Engineer: What surface of the target does the binder cover?

Analyst: A mostly helical face of small ribosomal subunit protein uS15 from Borreliella burgdorferi, where hydrophobic side chains lie among lysines and arginines. The structures are computed, and every binding outcome is inferred from them rather than measured.

Engineer: The target sequence is: MIDKKQKQKIVSEFGKNESDTGSVGVQIALITGRIKYLTEHLKINKKDHSSKRGLLKLVGQRRSLLRYYQKKDLEAYRMLISKLGLRK

Our first baseline is this 89-residue minibinder: SQERENEKGLTIEDLNIAIALLNLEDIKEKQARKTLLGVLEDVREYGRGIVPKEKLEELVKKIRDAIKEKDAKKAKEAIRELIEELESQ

The predicted pose of the binder on its target:
Amino acid sequence: MIDKKQKQKIVSEFGKNESDTGSVGVQIALITGRIKYLTEHLKINKKDHSSKRGLLKLVGQRRSLLRYYQKKDLEAYRMLISKLGLRK
Amino acid sequence: SQERENEKGLTIEDLNIAIALLNLEDIKEKQARKTLLGVLEDVREYGRGIVPKEKLEELVKKIRDAIKEKDAKKAKEAIRELIEELESQ
């Protein structure tokens, strides 16, 4: 689970998207953090099927939002993937 | 370019997520296979500018076939091959 401090940092960093879609970049960034958390959590807690189903749902949601964002605002999309892609 | 490097990083992240899902031995579930196949199509799209076309299509097909065969080990091996190819670019 993303803690409150990490969530606030994400909202601050990504919340400057277009006002009509300003939350999309934040949603994608928050979902990405949740995916990373659940992936690490499930390495240890392999029998947590509820978290596994949550992971599957979040992966699908992120895919949908990324396709939407790419179509809606290519420049904002490129900035988002730059920020997300800097992690290796 | 910077955009290419960023897309490579996201593509590798998606592939690592796919490995994580496969490690949960969930490939017998239809929803898990649907999610994996969707991720694979995104990887195919993003990889077109990074990996030579013939190699990309070969590896994507190998992964897709393994997922459809419900063979998690084979799918993970093919995914690691694609990650190696991406990292060599």

What does the binder change E7→M do?

Analyst: E7, in helix 1, only grazes target I81. The modelled interaction gets stronger, and this mutant becomes the baseline. M7 rests against I81, probably because a nonpolar side chain suits isoleucine better than a carboxylate does.

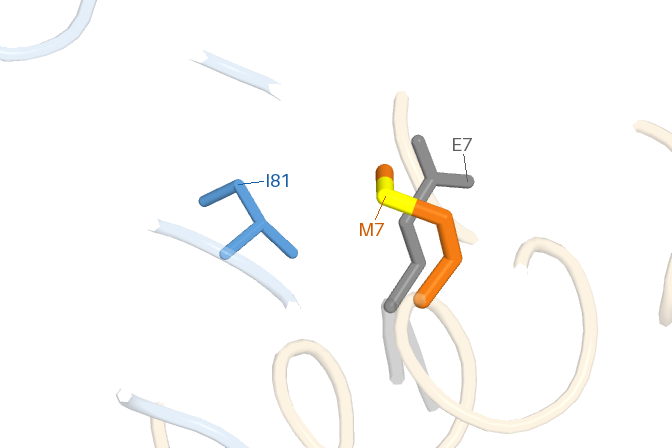
E7→M beside target I81, with the old side chain gray, the new one orange and target residues blue. The close-ups each come from a single predicted structure, whose polar contacts are dashed; the discussion ignores those that don't recur across predictions.

Engineer: And E25→I, in the loop after helix 1?

Analyst: E25 has no lasting contact with the target. The mutant is a far better predicted binder and is carried forward. I25 lies against target K52 and L56, while binder L24 shifts from K52 toward target T39 and K43. Isoleucine likely covers nonpolar surface that glutamate leaves exposed.

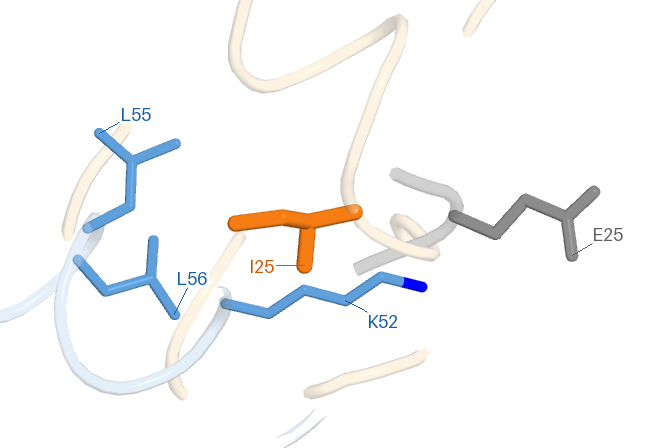
E25→I with target K52, L55 and L56.

Engineer: What about D42→E, in helix 2?

Analyst: D42 forms salt bridges with target R63 and R67. Predicted binding becomes much weaker, so D42 stays. No reliable bound arrangement emerges. Since the charge is unchanged, aspartate's shorter reach may be what fits these arginines.

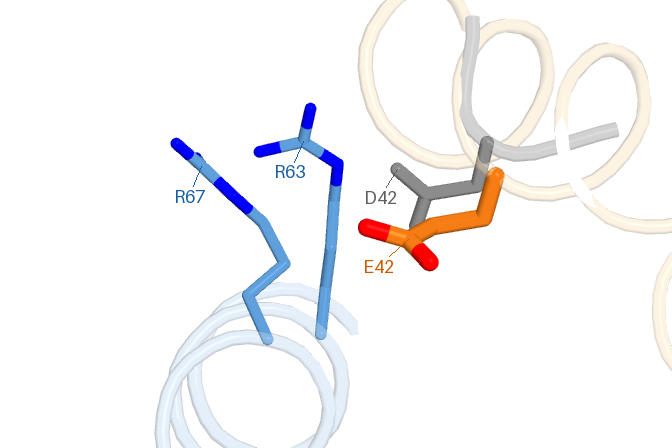
D42→E with target R63 and R67.

Engineer: How does T35→R fare?

Analyst: T35, in helix 2, sits against target L56 and V59. This is a much poorer predicted binder, with no dependable placement. A long, charged side chain probably fits badly on a hydrophobic patch bordered by positive charges.

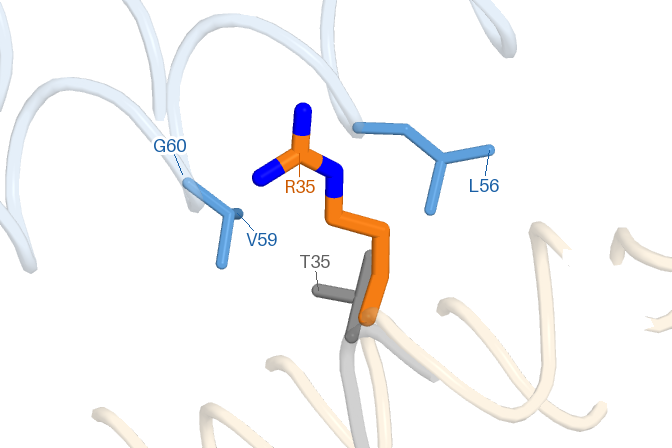
T35→R with target L56, V59 and G60.

Engineer: Suppose L21→Y comes with Y46→F?

Analyst: L21, in helix 1, contacts target L55, L56 and V59, and Y46, in helix 2, brushes target L66 and Y77. The modelled interaction weakens sharply, and the binder's position becomes uncertain. Tyrosine may crowd the patch at position 21, though neither change is isolated.

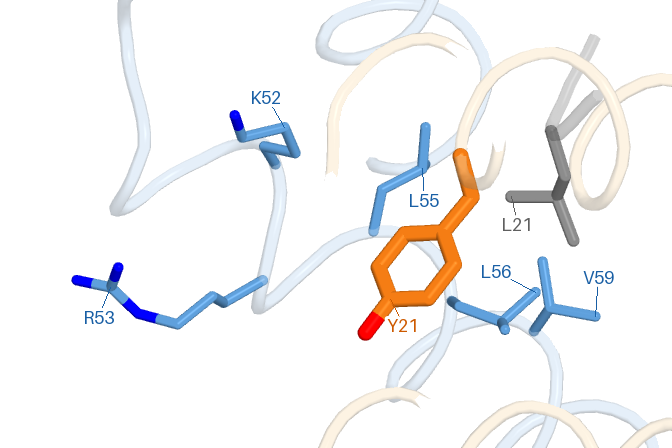
L21→Y with target K52, R53, L55, L56 and V59.

Engineer: And E13→P with A32→S?

Analyst: E13, in helix 1, makes a salt bridge to target R62, and A32, in helix 2, touches target L56. The pair gives a far poorer predicted binder with no trustworthy complex. Proline removes the charge and may distort the helix, but serine's polarity could also contribute.

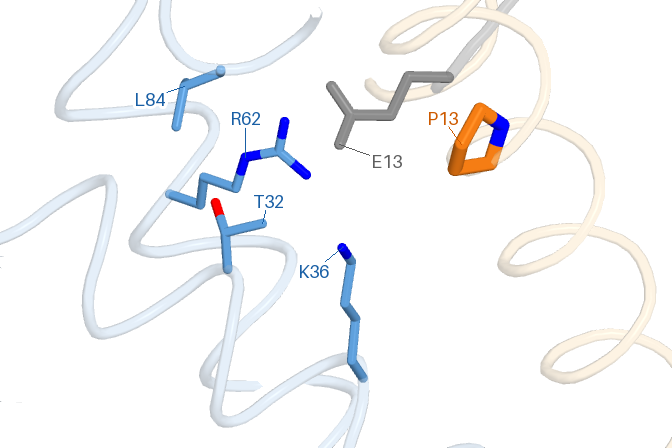
E13→P with target T32, K36, R62 and L84.

Engineer: What happens with L24→H and T35→V?

Analyst: L24, at the end of helix 1, contacts target T39, L42 and K43, while T35 meets target L56 and V59. Predicted binding is about the same, so the baseline stands. H24 keeps L42 and K43 and makes a backbone hydrogen bond with target K52. V35 keeps threonine's partners. The changes could be neutral or could offset each other.

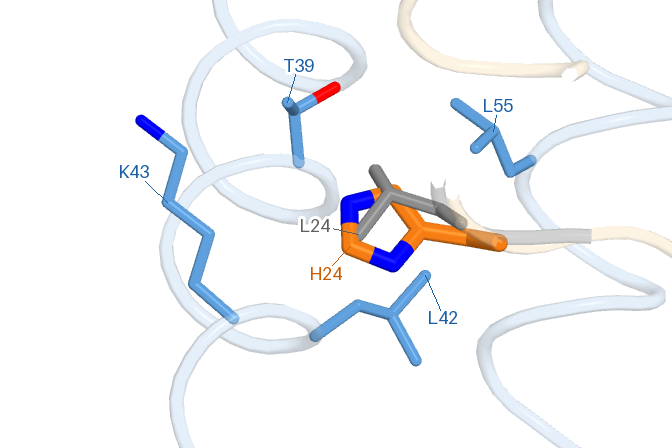
L24→H with target T39, L42, K43 and L55.

Engineer: What does D42→Y do?

Analyst: It replaces the aspartate paired with target R63 and R67. The modelled interaction gets far weaker, without a settled binding geometry. Taken with the glutamate mutant, this suggests the site needs both negative charge and a short side chain.

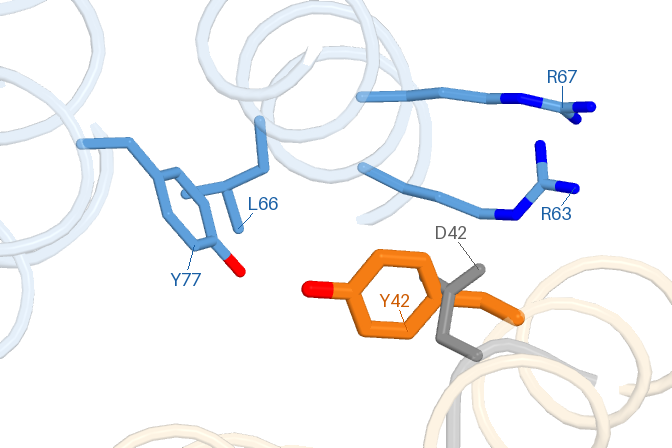
D42→Y with target R63, L66, R67 and Y77.

Engineer: And I25→W?

Analyst: I25 lies against target K52 and L56. Tryptophan makes a much poorer predicted binder. It keeps both partners, adds target R53 and hydrogen-bonds to the K52 backbone, but binder N6, I17 and L24 lose contact with target I81, V59 and T39, respectively. Accommodating the large ring may displace helix 1.

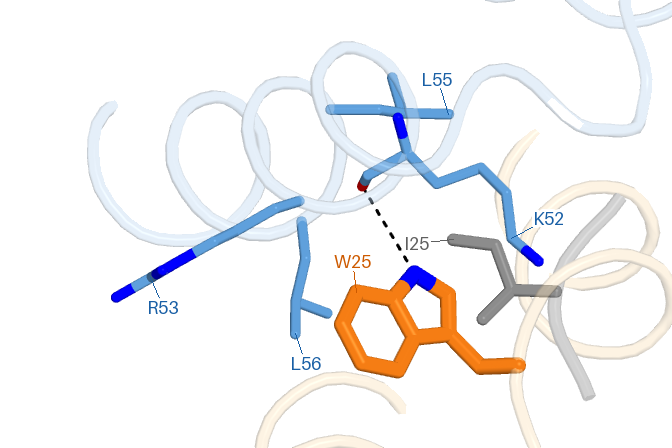
I25→W with target K52, R53, L55 and L56.

Engineer: How about V39→Y?

Analyst: V39, in helix 2, leans on target R63. Predicted binding falls steeply, and the binder cannot be placed with confidence. There may be too little room for a ring.

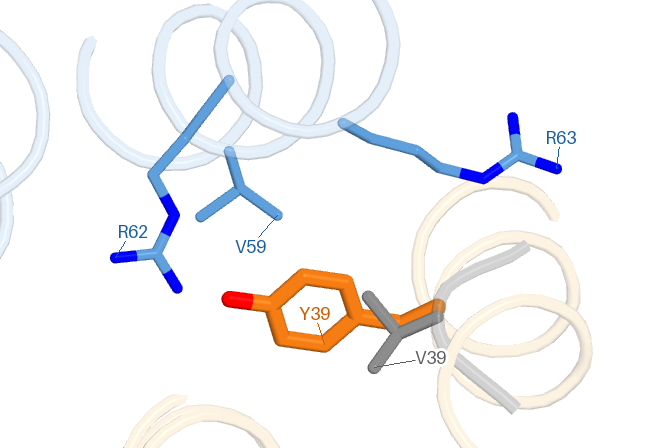
V39→Y with target V59, R62 and R63.

Engineer: What of N6→D together with Y46→D?

Analyst: N6, in helix 1, touches target I81 and S82, and Y46 skims target L66 and Y77. The modelled interaction is much weaker, leaving no reliable structure. Carboxylates near those nonpolar side chains may be costly, but either change could be responsible.

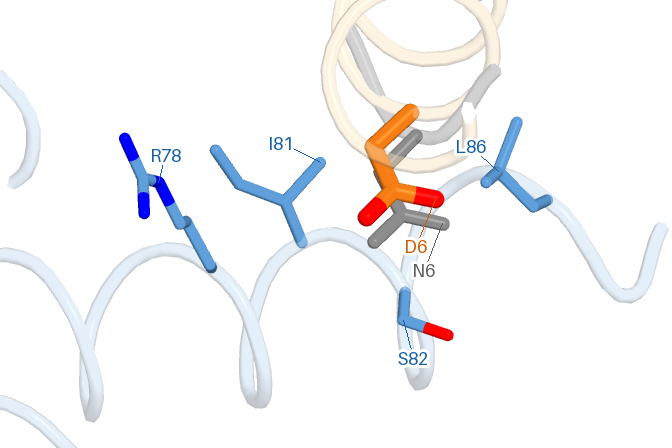
N6→D with target R78, I81, S82 and L86.

Engineer: And I17→M, in helix 1?

Analyst: I17 contacts target V59. The mutant is a far poorer predicted binder. M17 keeps V59 and reaches target I35, yet binder N6, L21 and L24 lose target I81, L56 and K43, respectively. Compact, branched isoleucine may seat the helix better.

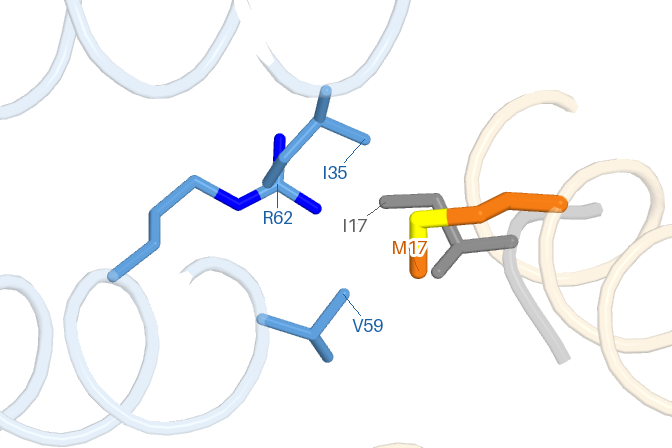
I17→M with target I35, V59 and R62.

Engineer: What does M7→E do to this baseline?

Analyst: M7 rests on target I81. With glutamate restored, the modelled interaction gets much weaker. E7 hardly reaches I81, which supports the value of a nonpolar contact here.

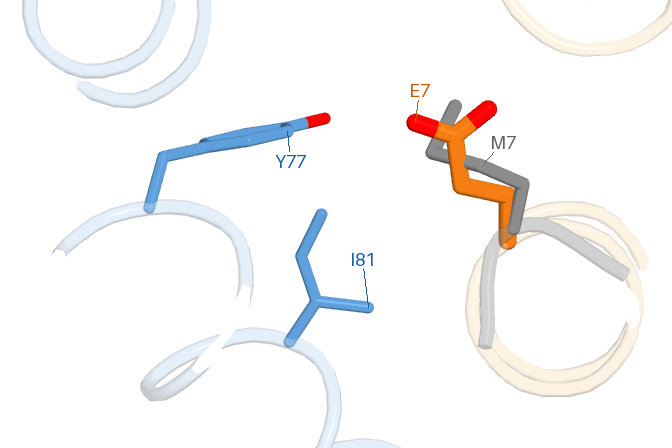
M7→E with target Y77 and I81.

Engineer: How do L24→R and Y46→Q fare together?

Analyst: L24 contacts target T39, L42 and K43, and Y46 grazes target L66 and Y77. Predicted binding holds roughly level, and neither change is kept. R24 retains L42 and K43 and hydrogen-bonds to the T39 backbone, perhaps offsetting repulsion from K43. Q46 has no persistent partner.

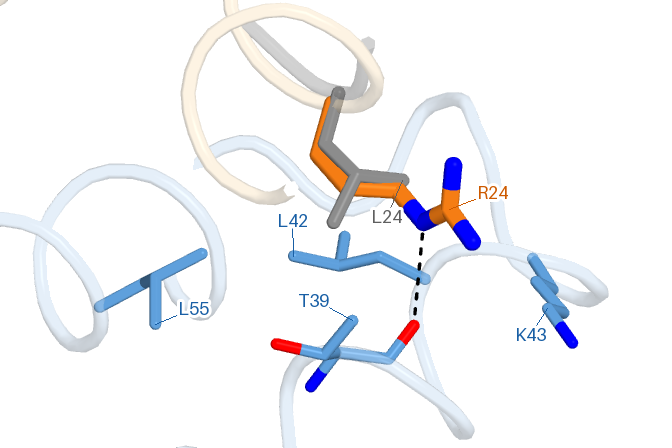
L24→R with target T39, L42, K43 and L55.

Engineer: And E29→W, in the loop?

Analyst: E29 makes no regular target contact. The result is a much poorer predicted binder. W29 makes none either, so its own contacts don't explain this. The effect may be indirect, since binder L24 loses target T39 and K43, and binder I25 loses target K52.

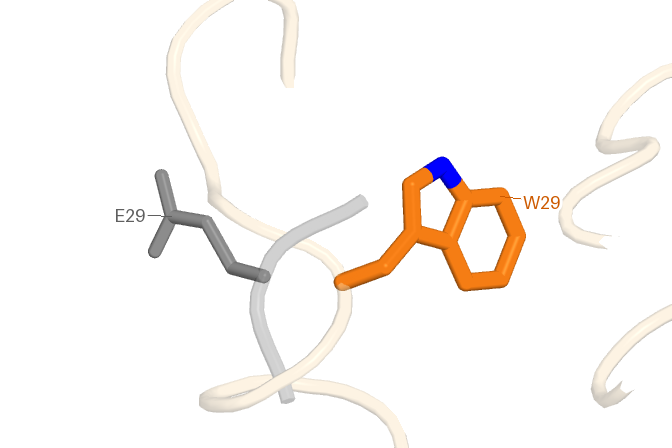
E29→W, with the old binder laid onto the new pose and no target residue close enough to draw.

Engineer: What about L24→H alone?

Analyst: L24 sits against target T39, L42 and K43. The modelled interaction weakens greatly. H24 touches L42 and target K52, giving up T39 and K43. Because the same change with T35→V is neutral, valine probably compensates there, perhaps by better matching target L56 and V59.

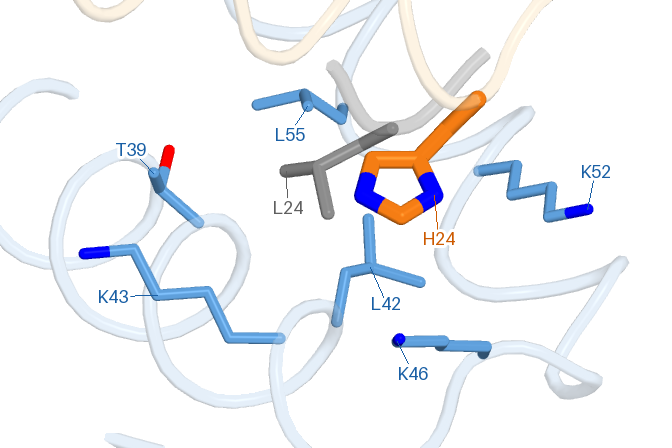
L24→H with target T39, L42, K43, K46, K52 and L55.

Engineer: And L21→I with Y46→N?

Analyst: L21 meets target L55, L56 and V59, while Y46 lightly touches target L66 and Y77. This mutant is a better predicted binder and becomes the baseline. I21 keeps L56 and V59, and N46 has no stable contact. The contacts don't explain the gain, and neither change can be credited alone.

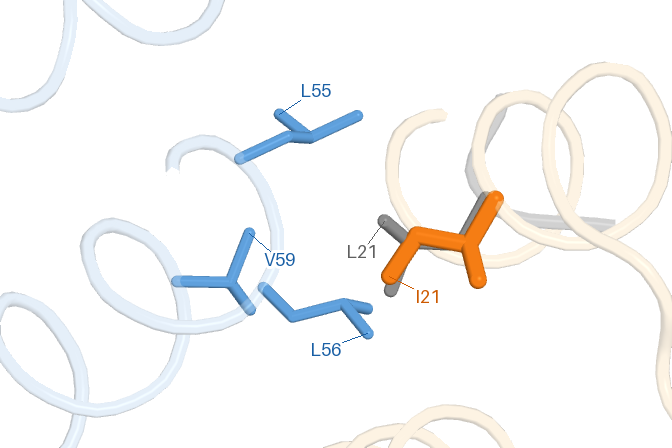
L21→I with target L55, L56 and V59.

Engineer: What happens with D14→W and I25→F?

Analyst: D14, in helix 1, forms a salt bridge with target R62, and I25 contacts target K52 and L56. The modelled interaction gets stronger, and both changes are kept. W14 spreads across target V59, R62, R63 and L66, while F25 retains isoleucine's partners. Tryptophan plausibly covers hydrophobic surface and the arginines' carbon chains, and phenylalanine may fit where tryptophan is too bulky, but their contributions aren't separated.

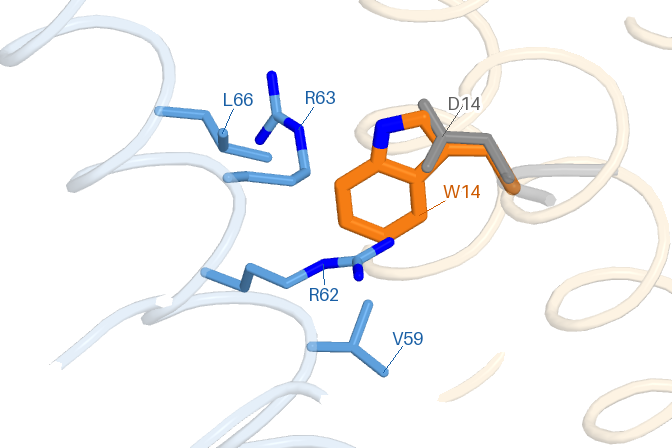
D14→W with target V59, R62, R63 and L66.

Engineer: Which design comes out best overall?

Analyst: That one, a far better predicted binder than the start, with a confidently modelled interface. It carries E7→M, D14→W, L21→I, E25→F and Y46→N: SQERENMKGLTIEWLNIAIAILNLFDIKEKQARKTLLGVLEDVRENGRGIVPKEKLEELVKKIRDAIKEKDAKKAKEAIRELIEELESQ

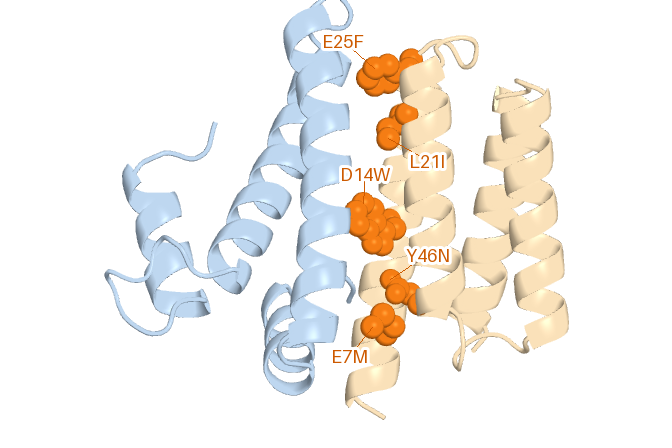
The whole final complex, with the target pale blue, the binder pale orange and side chains that differ from the start as orange spheres.

Engineer: So what does this target want from a binder?

Analyst: The predictions favor nonpolar cover for its hydrophobic surface, with acidic partners for the surrounding arginines. Binder I21, F25 and T35 gather on target L56, and the broad ring of W14 spans target V59 to L66. Binder M7, L10, I17 and L24 supply nonpolar contacts to target Y77, I81, I35 and L42, respectively. Among the binder's acids, E3 pairs with target R78, E13 with R62, E45 with R67, and the short D42 with both R63 and R67.

The predictions disfavor glutamate at binder positions 7 and 25, longer replacements for D42, methionine at 17, histidine alone at 24, arginine at 35, tyrosine at 39, and tryptophan at 25 or 29. Proline at 13, tyrosine at 21 and aspartate at 6 are suspect, though seen only in paired changes. Added bulk appears to help only where the rest of the interface can stay seated.